# Binder design review: the CinA C-terminal domain of Aliivibrio fischeri

## The starting design and how it sits

The target is a CinA C-terminal domain-containing protein from Aliivibrio fischeri, and the design is a 76-residue minibinder. All structures and binding outcomes here are computed, and none has been checked by experiment.

Target sequence: MLGVPEELIEAFGAVSEPVVCAMVEGALKLSRADIVVAVSGVAGPGGGTAHKPVGTVCLAWGERQGGIRTDTFWFPGDRHAIRTAAITQGLLGVWEWVCKPALA

Starting design: QEFFAIAARRLEGGRGIEIYFINNFGRPRLVARFRRFKPKEKNKDKFIEAMKKILEEAMEADEEDGPPPVYDIELD

Structure prediction before any mutation:
Amino acid sequence: MLGVPEELIEAFGAVSEPVVCAMVEGALKLSRADIVVAVSGVAGPGGGTAHKPVGTVCLAWGERQGGIRTDTFWFPGDRHAIRTAAITQGLLGVWEWVCKPALA
Amino acid sequence: QEFFAIAARRLEGGRGIEIYFINNFGRPRLVARFRRFKPKEKNKDKFIEAMKKILEEAMEADEEDGPPPVYDIELD
């Protein structure tokens, strides 16, 4: 989805920084957005592995005229807590963008 | 395992923003519009808290029901 190459998912897994980076690129193509935050994670209760346990979340932030920043977090708690924490981290980046002056 | 995106754009006229939720299938849906938005530090927590609730609702609605409501928000 979002035009993410299947090869990236096979190589790095769906919960990975390369995949969320590709999600940002795809979403910018699909929309008139000025900024996109992409989120991929293991919210649980199942679906974790030893390498990527429940709570593993990758994020990417990208502006239409800028580069893409990525990060990986390990959030504690249940499915709701993990989802809420991931949304909060993503929104902090949106807030930073909101605070920038508008450009041409 | 969950995948989604949050997208935002500035409205024409310079002061407003729109927030979109993009689900696993890549369809952007408008979920919030801030028309006269002043991004002051006092409004950061209100912005985050309002958007958390809206996005959580959008994620839940995506699985069963029709499109979630669009929220018009002013933070002065």

The binder's strand 1 runs antiparallel to the target strand from Asp34 to Gly41, paired through the backbones of binder Glu2, Phe4, Ile6 and Ala8. The binder's helix 1 lies along a target helix, with Phe47, Ile48, Met51, Leu55 and Met59 covering a hydrophobic stripe from target Ile87 to Trp95.

At one end, binder Glu2 forms salt bridges with target Arg79 and Arg83, and binder Glu60 also pairs with Arg83. At the other, binder Phe37 and Pro39 rest against target Trp95 and Val98. Each trial alters the working design, meaning the best one so far.

## Strand 1 and the target's tryptophans

Trial 1 makes N43D, and predicted affinity holds steady. Binder Asn43, in helix 1, only grazes target Trp95, and aspartate does the same. Binder Ile17 and Phe47 gain contact with target Val98, but the new charge has no evident partner. The starting design remains the working design.

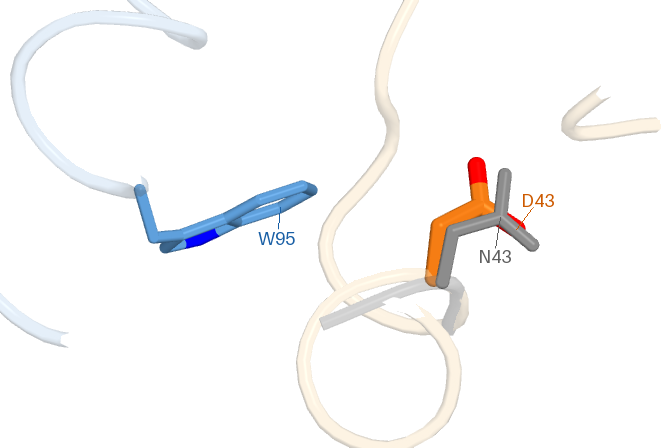
N43D beside target Trp95, with the old side chain in gray, the new one in orange and target residues in blue. Only one of the repeated predictions is pictured each time, with dashes for its possible hydrogen bonds; the discussion ignores those that don't recur across predictions.

In trial 2, E2D leaves predicted affinity about the same. Aspartate keeps the backbone hydrogen bond to target Gly41 and the salt bridges to Arg79 and Arg83, although it no longer lies against Arg83 as the longer glutamate does. Either acid appears to serve, and Glu2 stays.

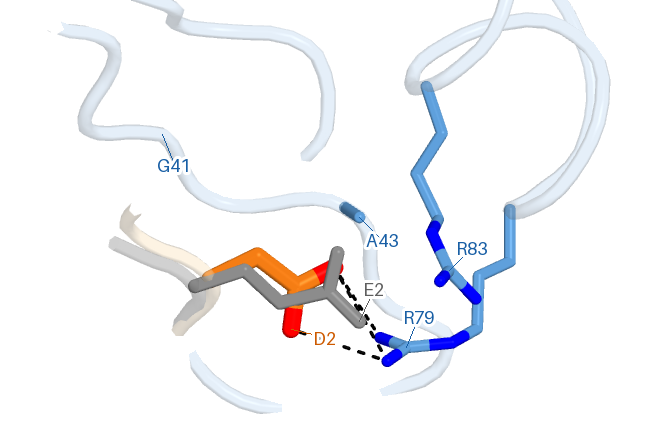
E2D with target Gly41, Ala43, Arg79 and Arg83.

F3M, in trial 3, is expected to make little difference. Binder Phe3 in strand 1 touches target Ala14, Met23 and Ser40, while methionine trades Ala14 for Met1. A flexible hydrophobic chain seems to cover this patch as well as a ring does. The change is not kept.

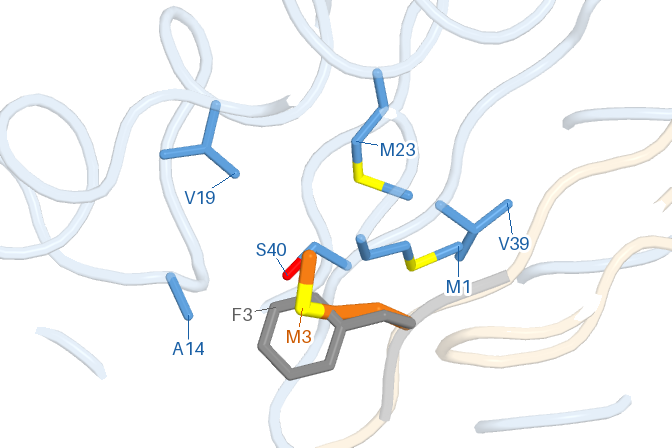
F3M among target Met1, Ala14, Val19, Met23, Val39 and Ser40.

Trial 4 tries F47Q, with no clear shift in predicted affinity. The ring of binder Phe47 sits against target Val94 and Trp95, whereas glutamine hydrogen-bonds to Trp95. Binder Ile6, Ile17 and Ile48 gain hydrophobic contacts, while Leu55 loses target Ile87, and Met59 and Glu60 lose Arg83. These gains and losses may cancel. Phe47 is retained.

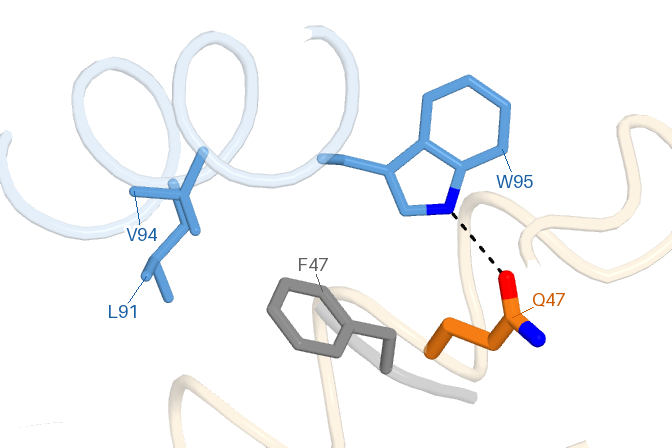
F47Q near target Leu91, Val94 and Trp95.

With I17L in trial 5, predicted affinity is essentially unchanged. Binder Ile17 in strand 2 contacts target Trp97, and leucine reaches Val98 as well. Both isomers suit this nonpolar surface, and Ile17 stays.

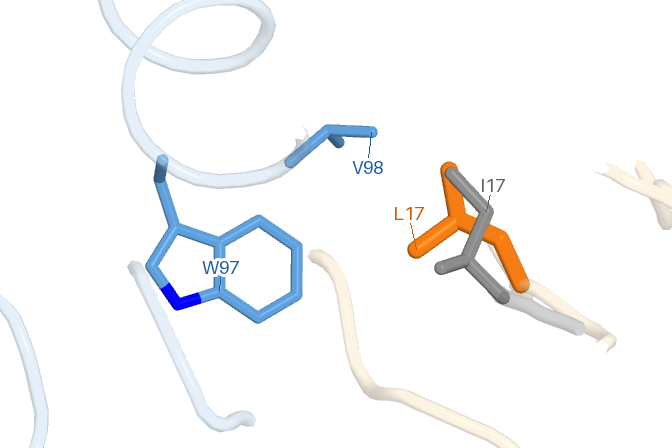
I17L against target Trp97 and Val98.

## The rim and the target's arginines

Trial 6 introduces N24A, which is predicted to be neutral. This binder loop position has only glancing contact with target Met1 as either residue, so removing the amide probably costs the interface little. It is not carried forward.

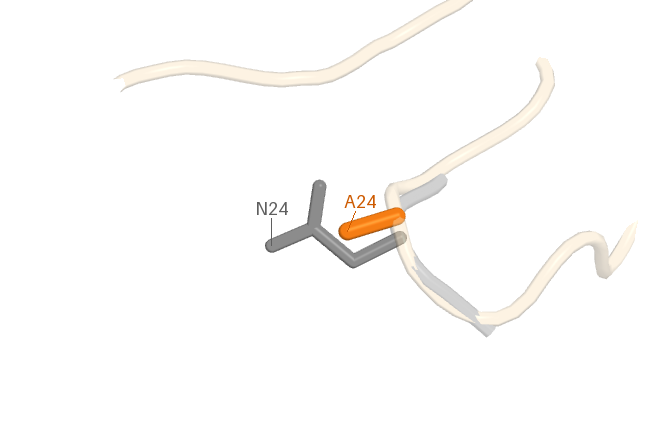
N24A, with no target residue close enough to be drawn.

Trial 7 combines R9K+E60D, and predicted affinity stays level. Binder Arg9 in strand 1 lies against target Arg32 and Ala33, while lysine touches only Ala33. In helix 1, Asp60 keeps the salt bridge that Glu60 makes with target Arg83. Both changes preserve charge, which may explain the tolerance, and neither is adopted.

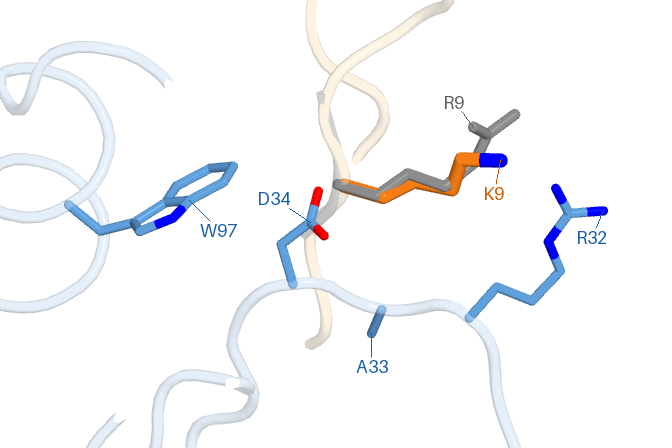
R9K with target Arg32, Ala33, Asp34 and Trp97.

In trial 8, M59I is expected to help. Methionine and isoleucine at this helix 1 position both contact target Arg83 and Ile87, but their surroundings differ. Binder Glu63 gains salt bridges to target Arg79 and Arg83, while Glu60 loses its bridge and Glu2 stops lying against Arg83. The stiffer, branched side chain may seat this end of the helix so that Glu63 can reach the arginines. M59I enters the working design.

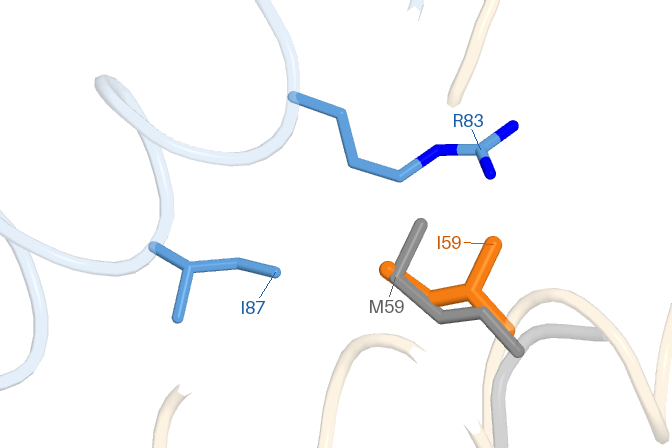
M59I against target Arg83 and Ile87.

## The paired strand and the region around target Trp95

Predicted affinity falls with A5L+F47L in trial 9. Binder Ala5 in strand 1 sits close to the target with little contact, and leucine there presses against target Leu2, Met23, Val36 and Ala38. Leu47 keeps target Trp95 but lets go of Val94. Elsewhere, binder Lys52 gains target Thr84, but Glu2 loses Ala43, Phe3 loses Ala14 and Ile48 loses Leu91.

The extra bulk at position 5 may push its neighbors out of place. The earlier tolerance of F47Q points that way, but neither leucine is tested alone, so the cause remains open. Both changes are dropped.

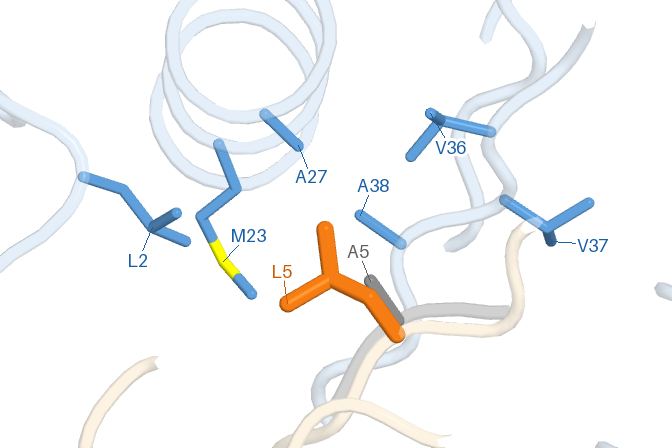
A5L among target Leu2, Met23, Ala27, Val36, Val37 and Ala38.

Trial 10 pairs P39M+K44F, and predicted affinity hardly moves. Binder loop residue Pro39 touches target Trp95, Val98 and Cys99, whereas methionine finds no lasting contact. In helix 1, Phe44 adds target Leu92 to the Trp95 contact of Lys44, as binder Ile48 loses Leu92. Binder Arg9 also comes near the like-charged target Arg32. The new ring may offset the lost loop contacts. The pair is set aside.

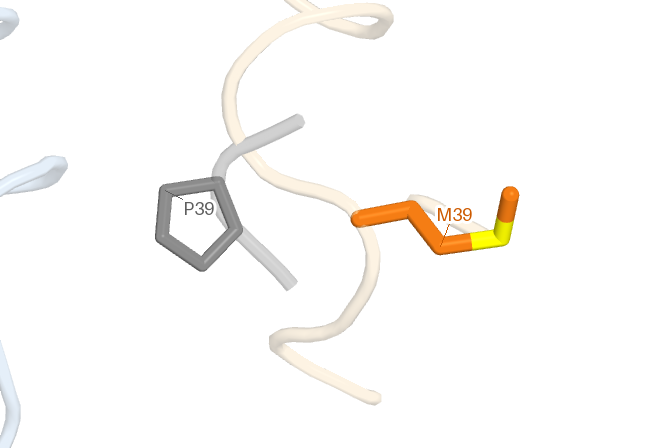
P39M, with the old binder laid onto the new pose and no target residue close enough to be drawn.

Trial 11 returns to E2D, now alongside Ile59, and predicted affinity is again flat. Here binder Glu2 touches target Ala43 and pairs with Arg83. Aspartate gives up Ala43 but pairs with both Arg79 and Arg83, and the backbone bond to Gly41 persists. Binder Arg9 again approaches target Arg32. Charge seems to matter more than length at position 2, and Glu2 stays.

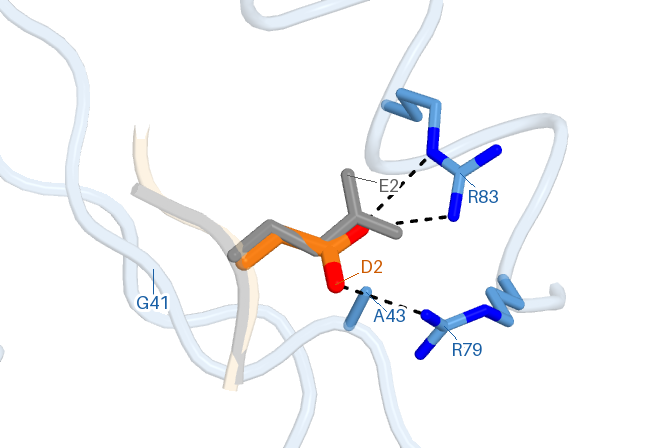
E2D with target Gly41, Ala43, Arg79 and Arg83.

K40Q+E41L, in trial 12, is expected neither to help nor to hurt. Binder Lys40 and Glu41, where the loop meets helix 1, merely brush target Trp95. Gln40 does likewise, and Leu41 has no persistent contact, so its hydrophobic surface probably goes unused. Binder Arg9 is once more close to target Arg32. The working design is unchanged.

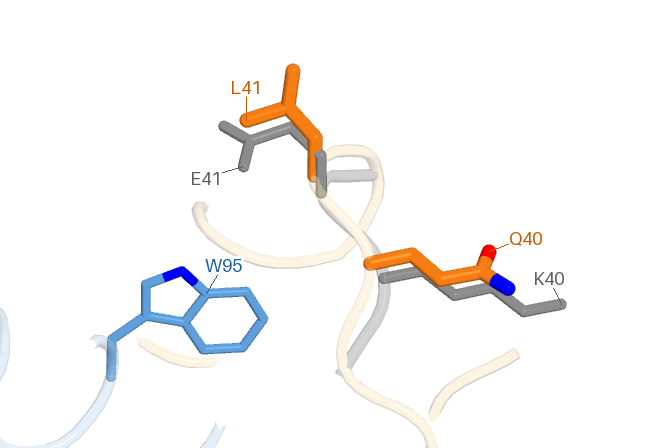
K40Q+E41L near target Trp95.

## Side chains along strand 1

In trial 13, I6M leaves predicted affinity where it was. The backbone bond to target Val37 remains, and methionine adds side-chain contacts with target Val37, Gly90, Leu91 and Val94. The added contact brings no evident return, perhaps because a flexible methionine costs more to hold still than an isoleucine, which naturally favors strands. Ile6 is retained.

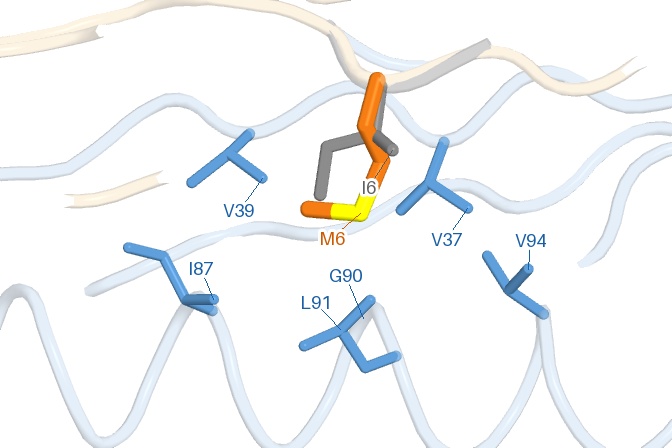
I6M among target Val37, Val39, Ile87, Gly90, Leu91 and Val94.

Trial 14 makes R10K, with no appreciable effect on predicted affinity. Lysine keeps the binder's backbone bond to target Asp34 and still lies against Trp97, but loses the arginine's hydrogen bond to the Trp97 backbone. That bond appears dispensable, though Arg10 stays in the working design.

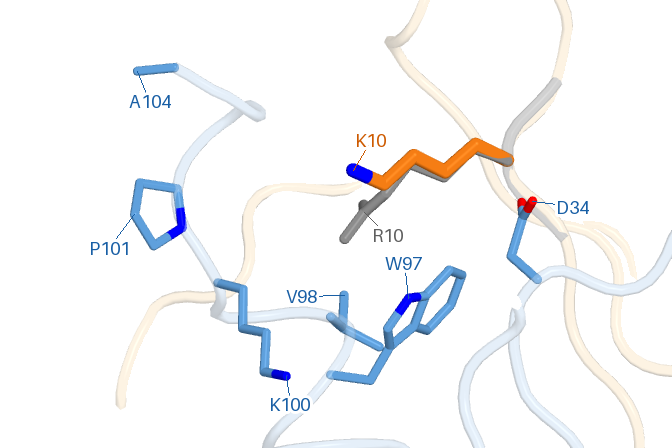
R10K with target Asp34, Trp97, Val98, Lys100, Pro101 and Ala104.

For F3M+F4Y in trial 15, predicted affinity is comparable to that of the working design. Binder Met3 keeps target Met1, Met23 and Ser40 but loses Ala14. Tyr4 keeps the backbone bond and side-chain contact with target Val39, but loses the Ile87 contact that Phe4 makes. Its hydroxyl gains no hydrogen bond to the target. The intact strand pairing may explain the tolerance, and both phenylalanines stay.

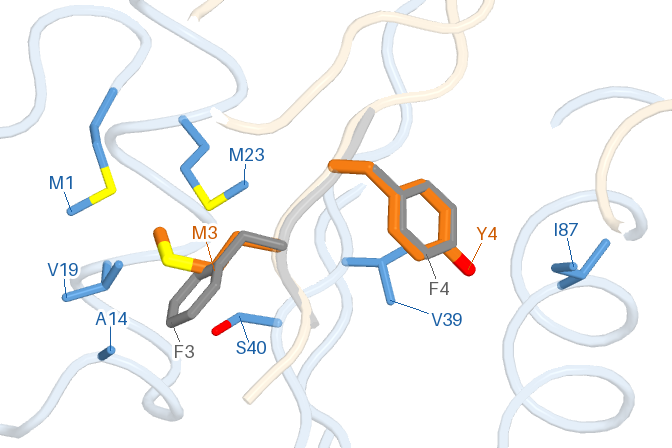
F3M+F4Y with target Met1, Ala14, Val19, Met23, Val39, Ser40 and Ile87.

## Helix 1 and the flanking contacts

With P28I+K52T in trial 16, predicted affinity rises. Binder Pro28 in strand 3 makes no sustained contact, while isoleucine reaches target Leu30 and Ser31. In helix 1, Lys52 only skims target Thr84, Ile87, Thr88 and Leu91, whereas threonine sits against Ile87 and hydrogen-bonds to Thr88. Binder Ile6 also gains target Leu91, and Ile48 gains Thr88.

Threonine's methyl and hydroxyl plausibly match this mixed surface, and isoleucine generally suits a strand better than proline does. The credit cannot be divided between them, and both join the working design.

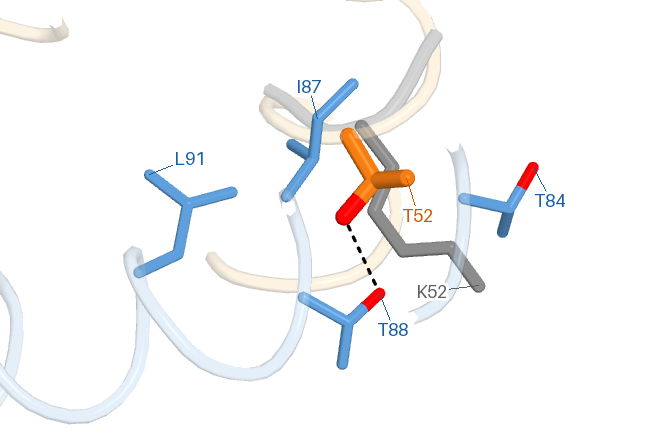
K52T with target Thr84, Ile87, Thr88 and Leu91.

Trial 17 tries F37L, which is expected to help. Leucine in this binder loop touches target Trp95 and Val98, just as phenylalanine does, and binder Pro39 loses Val98. The contacts do not explain the gain, although the smaller side chain may fit more comfortably. F37L is carried forward.

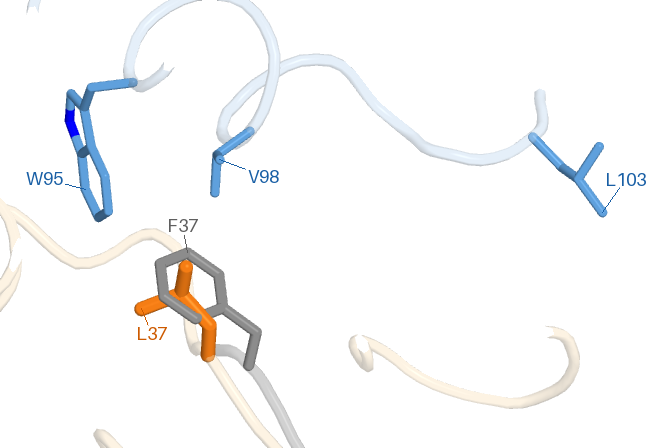
F37L beside target Trp95, Val98 and Leu103.

In trial 18, K44E leaves predicted affinity much as before. Both side chains at this helix 1 position lie against target Trp95, and binder Gln1 and Asn43 gain contacts with target Val15 and Trp95, respectively. The indifference to charge reversal suggests that the contact relies on the nonpolar part of the side chain. Lys44 stays.

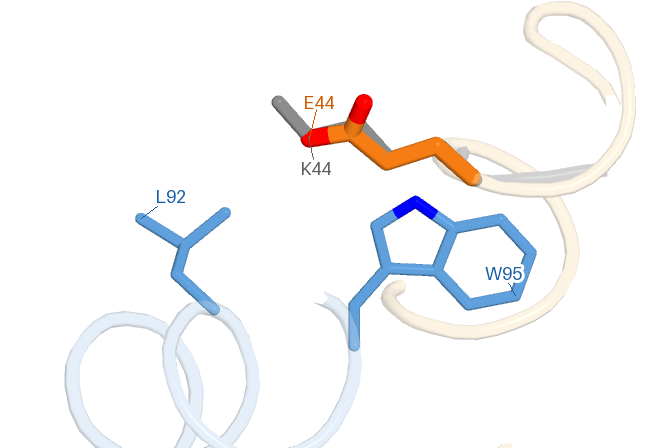
K44E near target Leu92 and Trp95.

## The complex and what the target wants

The best design carries P28I+F37L+K52T+M59I. Its predicted affinity is far above that of the starting design, and its interface is modeled with confidence.

Final design: QEFFAIAARRLEGGRGIEIYFINNFGRIRLVARFRRLKPKEKNKDKFIEAMTKILEEAIEADEEDGPPPVYDIELD

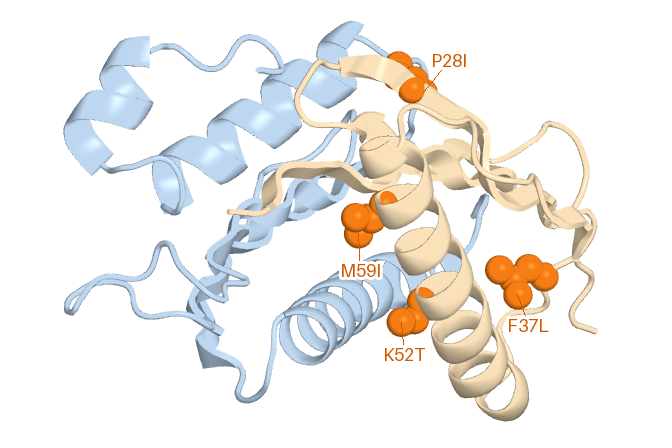
The whole final complex, with the target in pale blue, the binder in pale orange and side chains that differ from the start as orange spheres.

The predictions favor a binder that pairs with the target strand from Asp34 to Gly41 and covers the neighboring helix. Binder positions 2, 4, 6, 8 and 10 supply the backbone bonds, with hydrophobic side chains at 3, 4 and 6. Binder Ile48, Met51 and Leu55 cover target Ile87, Leu91 and Leu92, though these binder positions are never varied. Phe47 covers target Val94 and Trp95, and glutamine is tolerated in its place.

Near target Arg79 and Arg83, the models favor acids at binder positions 2 and 63, and isoleucine over methionine at 59. Against target Trp95 and Val98, they prefer leucine to phenylalanine at 37. Threonine at 52, facing target Thr88, and isoleucine at 28, facing target Leu30, are favored as a pair.

The combination to avoid is leucine at both 5 and 47, and keeping position 5 small is the cautious reading. The changes tried at the loosely engaged binder positions 24, 40, 41 and 43 bring no predicted gain. Nor does the extra contact from methionine at 6, so the predictions appear to reward a well-fitted side chain more than one that simply touches more of the target.